# A nanobody against the ribosomal silencing factor RsfS

The target is RsfS from Tissierellia: MEKVELTGKLKIIDQSAEAKGGADIQVLDIRQMTSIADYFVIVSGNSTPQLNAIAEEIEDNMAEAGYETYHHEGNGMSRWIVLDYGDIIVHIFHREMREFYNLERLWTQDFKEETE

The starting binder is a nanobody (VHH): EVQLVESGGGVVQPGGSLRLSCAASGFTSNLNFMYWYRQAAGIERELIASIGPSGSRYYVDSVKGRFTISRDNSENTMYLQMNSLRAEDTGLYYCARYMFGLSVETIELGYWGQGTLVTVSS

Residues are numbered sequentially along each chain, not by an antibody scheme. All structures and effects on binding described here are computed, and none is measured at the bench.

The site centers on target strands that carry both nonpolar or aromatic residues (F40, Y70, W80, V82, I89) and polar ones (H71, E73, D84, H91). Beside them lie the target's M33 to A37 loop and helical residues including Y101, L103, L106 and W107. The nanobody meets this surface with its three variable loops, CDR1 to CDR3, and part of its framework. Each mutant is made from the incumbent, the best design so far, and compared with it.

## CDR3 between the target's helices and loop

The first mutant, I107G, removes a CDR3 side chain that only grazes target L106. It ranks lower than the start. No reliable bound arrangement emerges, and so faint a contact hardly explains the result, though glycine may make the loop too flexible.

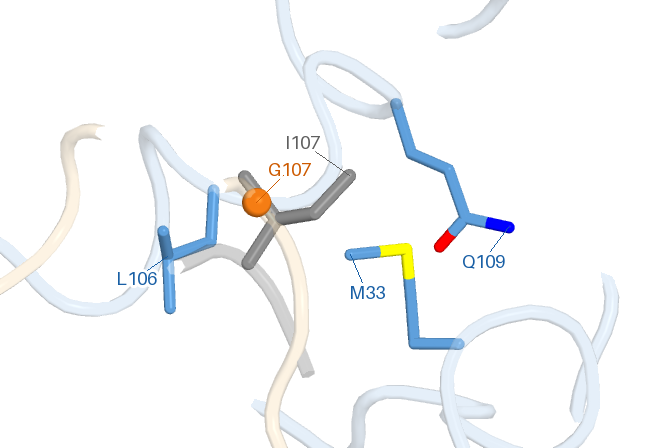
I107G near target M33, L106 and Q109, with the old side chain in gray, the new in orange and target residues in blue. Dashes in these pictures mark polar contacts in a single prediction; some don't hold up in repeat predictions, and the text doesn't count them.

I51T and Y98V come together: I51 in CDR2 brushes target H71, while Y98 in CDR3 rests against target I36. The predicted loss is large, and the mutant cannot be placed with confidence. Valine may be too short to cover I36, or threonine may unsettle CDR2, but the pair does not distinguish these possibilities.

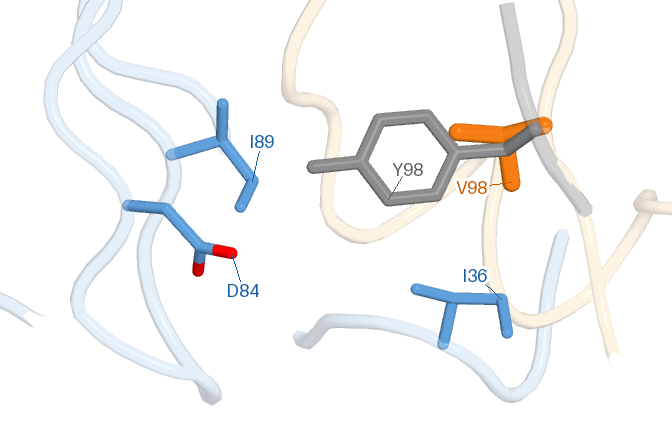
Y98V, overlaid on the earlier pose, with target I36, D84 and I89.

## CDR2 along the target strand

S54M replaces a serine that hydrogen-bonds to target E73 through both its backbone and its side chain. The calculation disfavors it and gives no dependable complex. Methionine lacks the hydroxyl, so it probably gives up a polar contact while adding bulk.

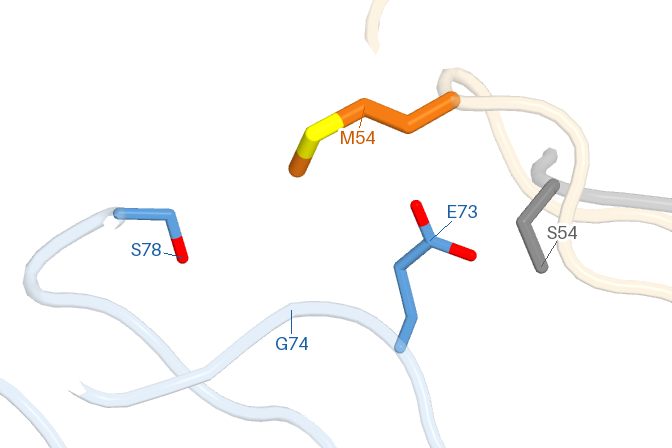
S54M with target E73, G74 and S78.

Nearby, S56R and Y58H alter a serine hydrogen-bonded to target H71 and a tyrosine lying against target E68 and Y70. This mutant is far inferior by the score, and its placement is uncertain. Arginine may crowd a short hydrogen bond, and histidine offers a smaller packing face. The starting design remains the incumbent.

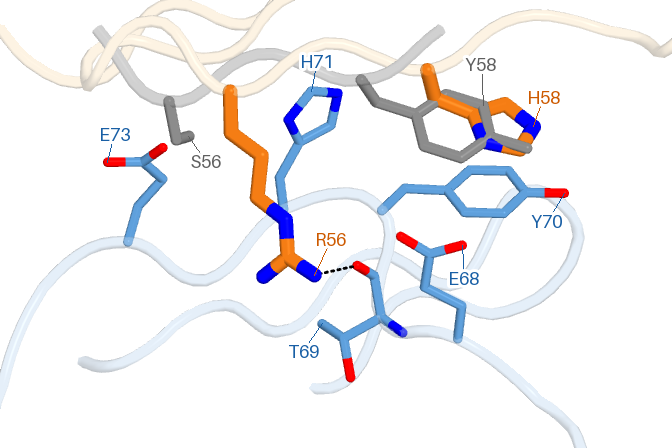
S56R and Y58H with target E68, T69, Y70, H71 and E73.

## The aromatic patches and the helical rim

M99D and L109H both fall in CDR3. M99 has no lasting target contact, whereas L109 sits against target F40 and W107. The pair is predicted to strengthen binding and becomes the incumbent. Neither new residue holds a steady contact, although binder F33 now also reaches target D84. The local contacts do not explain the gain; the loop may settle differently, and neither change can take the credit alone.

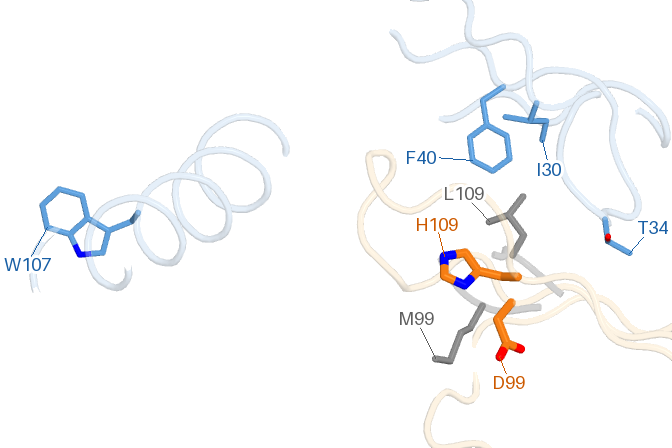
M99D and L109H with target I30, T34, F40 and W107.

Y58N removes the CDR2 ring that spans target E68 and Y70. The result is a predicted loss. Asparagine still meets Y70 but no longer E68, which suggests that the breadth of tyrosine is useful here.

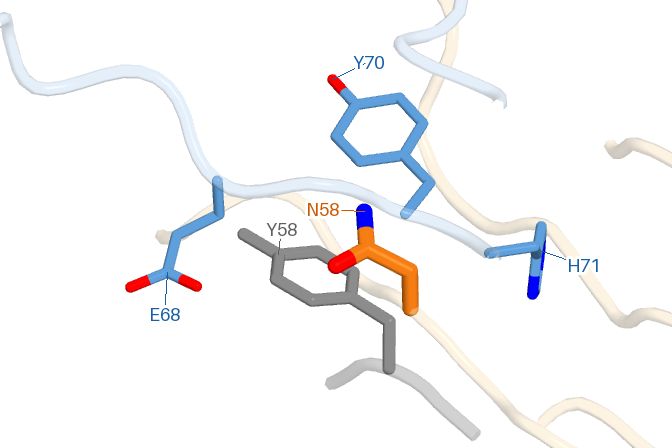
Y58N with target E68, Y70 and H71.

I107V shortens a CDR3 residue that, in this incumbent, just skims target M33. The ranking is about the same, and the change is not kept. Valine makes the same glancing contact. Unlike glycine, it retains a branched side chain, which may be enough to preserve the loop's shape.

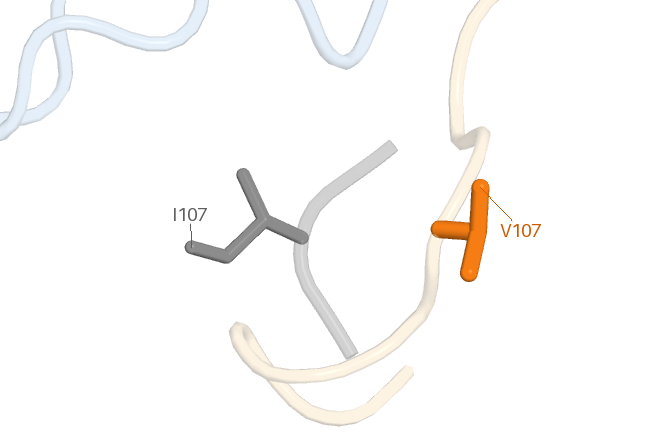
I107V, with the old binder overlaid on the new pose and no target residue close enough to draw.

E105L puts a hydrophobic residue in place of a CDR3 glutamate with no steady target partner. The calculation shows no clear preference, so the incumbent stands. Leucine only brushes target L106, probably burying too little surface to matter.

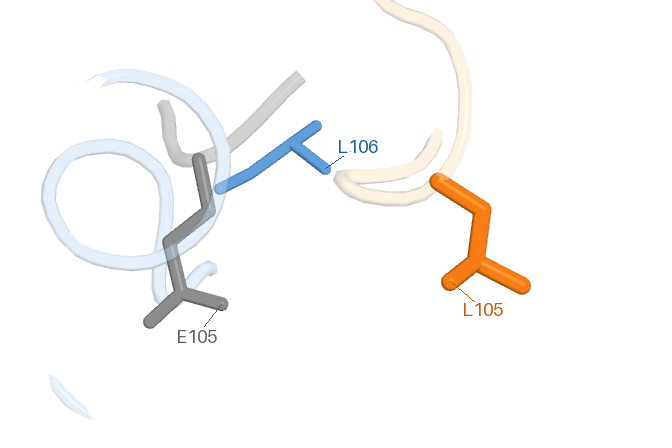
E105L beside target L106, with the old binder overlaid on the new pose.

## The I36 loop and the middle of CDR3

Y35V changes a CDR1 tyrosine that leans on target I36. It is strongly disfavored by the calculation, which finds no convincing docked arrangement. Valine is hydrophobic but much shorter, so it may leave a gap where the ring meets the target loop.

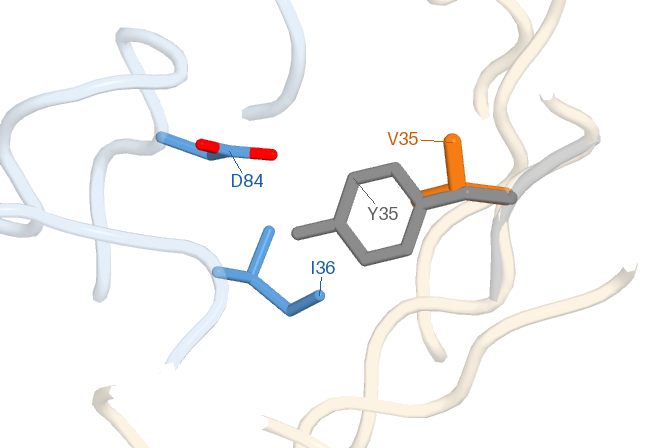
Y35V, overlaid on the earlier pose, with target I36 and D84.

S103G removes a CDR3 side chain that makes no consistent target contact. The mutant ranks about level with the incumbent and is not carried forward. Glycine likewise finds no partner. Binder H109 gains a hydrogen bond to the backbone of target M33, without an evident net benefit.

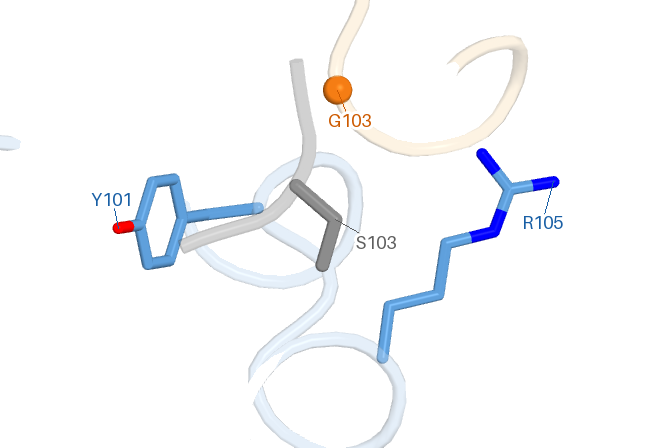
S103G with target Y101 and R105.

E108M replaces a CDR3 glutamate lying lightly against target M33, T34 and S35. Predicted binding is essentially unchanged, and the glutamate stays. Methionine nestles against target F40 and L103, while binder W112 adds packing with target S35. Rearranging the loop may cost as much as these contacts return: a fuller interface need not rank higher.

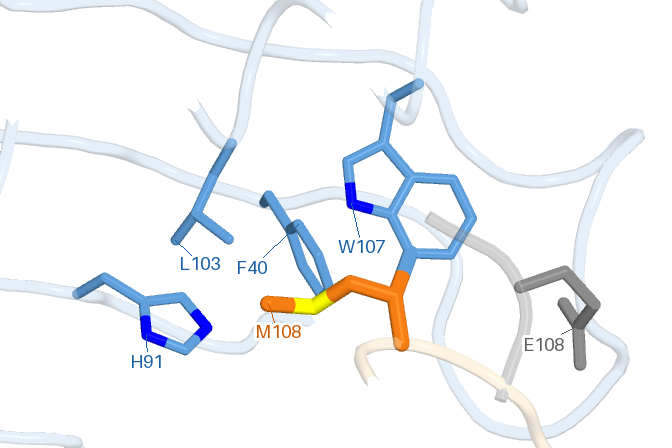
E108M with target F40, H91, L103 and W107, the old binder overlaid on the new pose.

## Around target H71

S50D and S103K introduce charges at two serines. S50 in CDR2 hydrogen-bonds to target H71, while S103 in CDR3 has no regular partner. The mutant ranks far lower, with no trustworthy pose. Disruption at H71 seems the likelier cause, since a carboxylate is costly to bury and position 103 tolerates glycine, but the lysine is not tested alone.

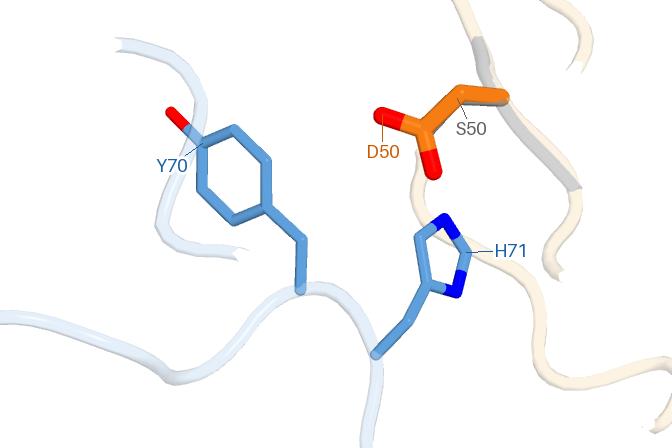
S50D, overlaid on the earlier pose, with target Y70 and H71.

F33I and S56F remove one ring and add another. F33 in CDR1 covers target H71, E73, V82 and D84; S56 in CDR2 lies against H71 and hydrogen-bonds to it through backbone and side chain. A large predicted loss follows, and the bound geometry is unresolved. Isoleucine may fail to reproduce the broad flat contact, phenylalanine may obstruct a close polar pairing, or both.

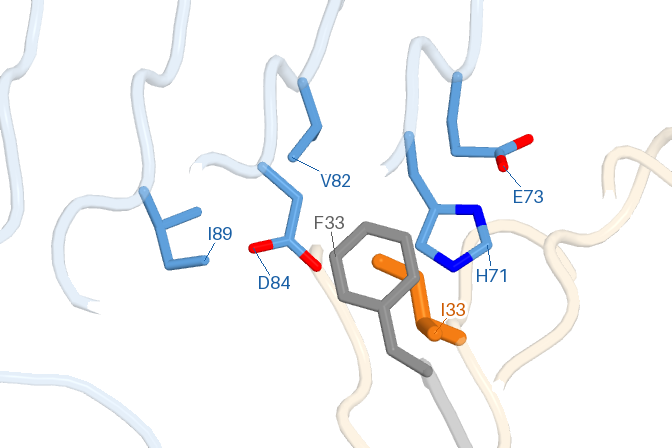
F33I with target H71, E73, V82, D84 and I89.

## The cluster around target I36

Y98L changes the CDR3 tyrosine that now contacts target I36, F40 and I89. It is superior by the score and becomes the incumbent. Leucine keeps I36 and I89 but gives up F40, and binder H109 comes to rest against target M33. An aliphatic side chain of moderate length may fit the two isoleucines better than a ring with a polar tip. The earlier valine has less reach, although its effect is entangled with I51T.

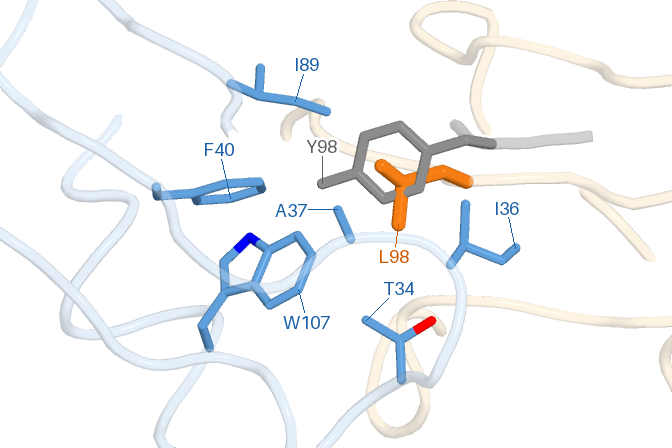
Y98L with target T34, I36, A37, F40, I89 and W107.

Y35W and G52Y enlarge two residues: the CDR1 tyrosine against target I36, and a CDR2 glycine that just reaches target H71 and E73. Together they are predicted to weaken binding greatly. No credible complex is obtained. Either ring could demand more room than the interface offers.

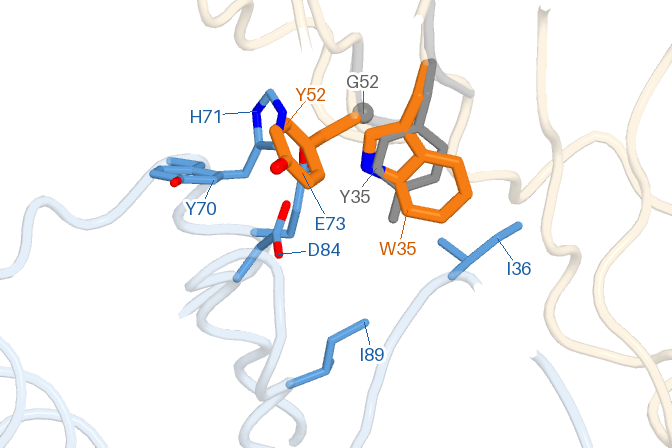
Y35W and G52Y, overlaid on the earlier pose, with target I36, Y70, H71, E73, D84 and I89.

A96V adds two methyl groups to an alanine at the base of CDR3 that touches target I36. The mutant is far inferior by the score. Valine still meets I36, but packing is lost between binder F33 and target D84, binder S56 and target H71, and binder L98 and target I89. A new hydrogen bond from binder S56 to target E73 and a contact from binder I107 to target L103 do not compensate. The extra bulk probably acts as a wedge that shifts the interface.

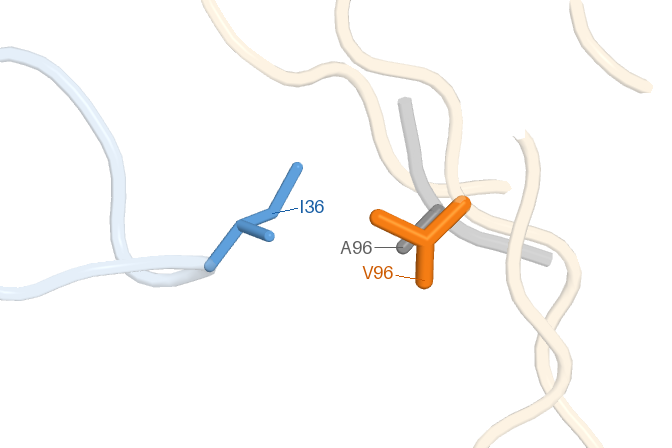
A96V beside target I36.

## The face and edge of the target strands

Y58N is now combined with F100L. Y58 in CDR2 spans target E68 and Y70, and F100 in CDR3 lies over target V82 and H91. The calculation disfavors the pair. Asparagine retains only Y70 and leucine only V82, while binder framework residue L47 loses target Y70. Smaller side chains apparently cover less of the site, but Y58N is disfavored on its own, so the effect of F100L is uncertain.

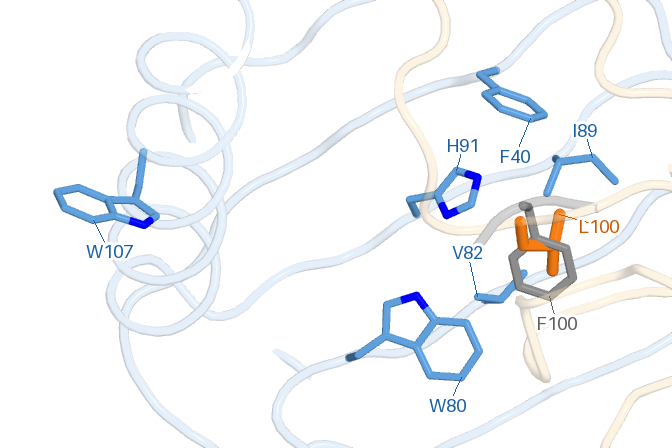
F100L with target F40, W80, V82, I89, H91 and W107.

R57A trims a CDR2 arginine that has only marginal contact with target H71. This is a predicted gain, and the change is kept. Alanine touches H71 just as lightly, and binder L47 loses its packing with target Y70, so the contacts do not account for the result. Removing a long, charged side chain may help the neighboring residues settle.

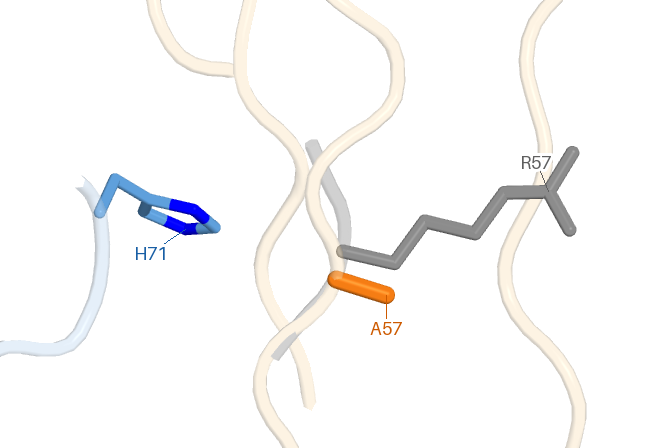
R57A beside target H71.

## The interface as a whole

The best design carries R57A, Y98L, M99D and L109H. It ranks far higher than the start, and its interface is predicted with moderate confidence.

Its sequence is: EVQLVESGGGVVQPGGSLRLSCAASGFTSNLNFMYWYRQAAGIERELIASIGPSGSAYYVDSVKGRFTISRDNSENTMYLQMNSLRAEDTGLYYCARLDFGLSVETIEHGYWGQGTLVTVSS

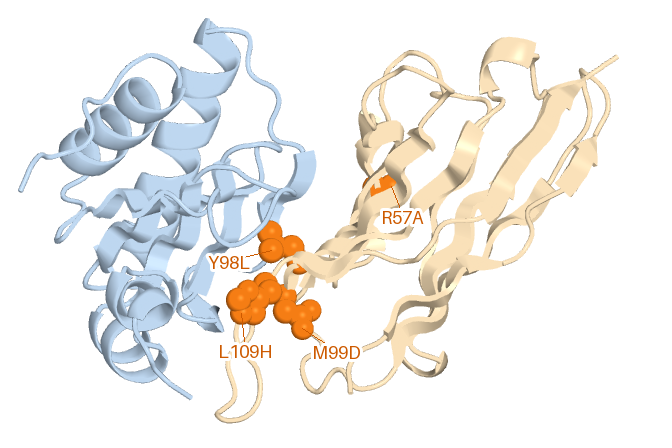
The final complex, with the target in pale blue, the binder in pale orange and the side chains that differ from the start as orange spheres.

The predictions favor a closely fitted hydrophobic cluster around target I36. The binder supplies tyrosine at 35, a small alanine at 96 and leucine in preference to tyrosine at 98. Binder W112, never varied here, joins the cluster and hydrogen-bonds to target S35.

Across the target strands, the favored designs use flat rings for coverage: binder F33 over target H71, E73, V82, D84 and I89, binder Y58 against target E68 and Y70, and binder F100 over target W80, V82 and H91. Small hydroxyl side chains make the polar contacts, with binder S50 and S56 bonding to target H71 and binder S54 to target E73. Among these rings and serines, only Y58 and S54 are supported by single changes.

The calculation argues against adding bulk at binder position 96, shrinking the rings at 35 and 58, putting large or charged residues in place of those CDR2 serines, and using glycine at 107. It tolerates the single changes tried at 103, 105 and 108, but does not reward their extra contacts. It favors alanine at 57 and the pairing of D99 with H109, whose predicted benefit is probably indirect.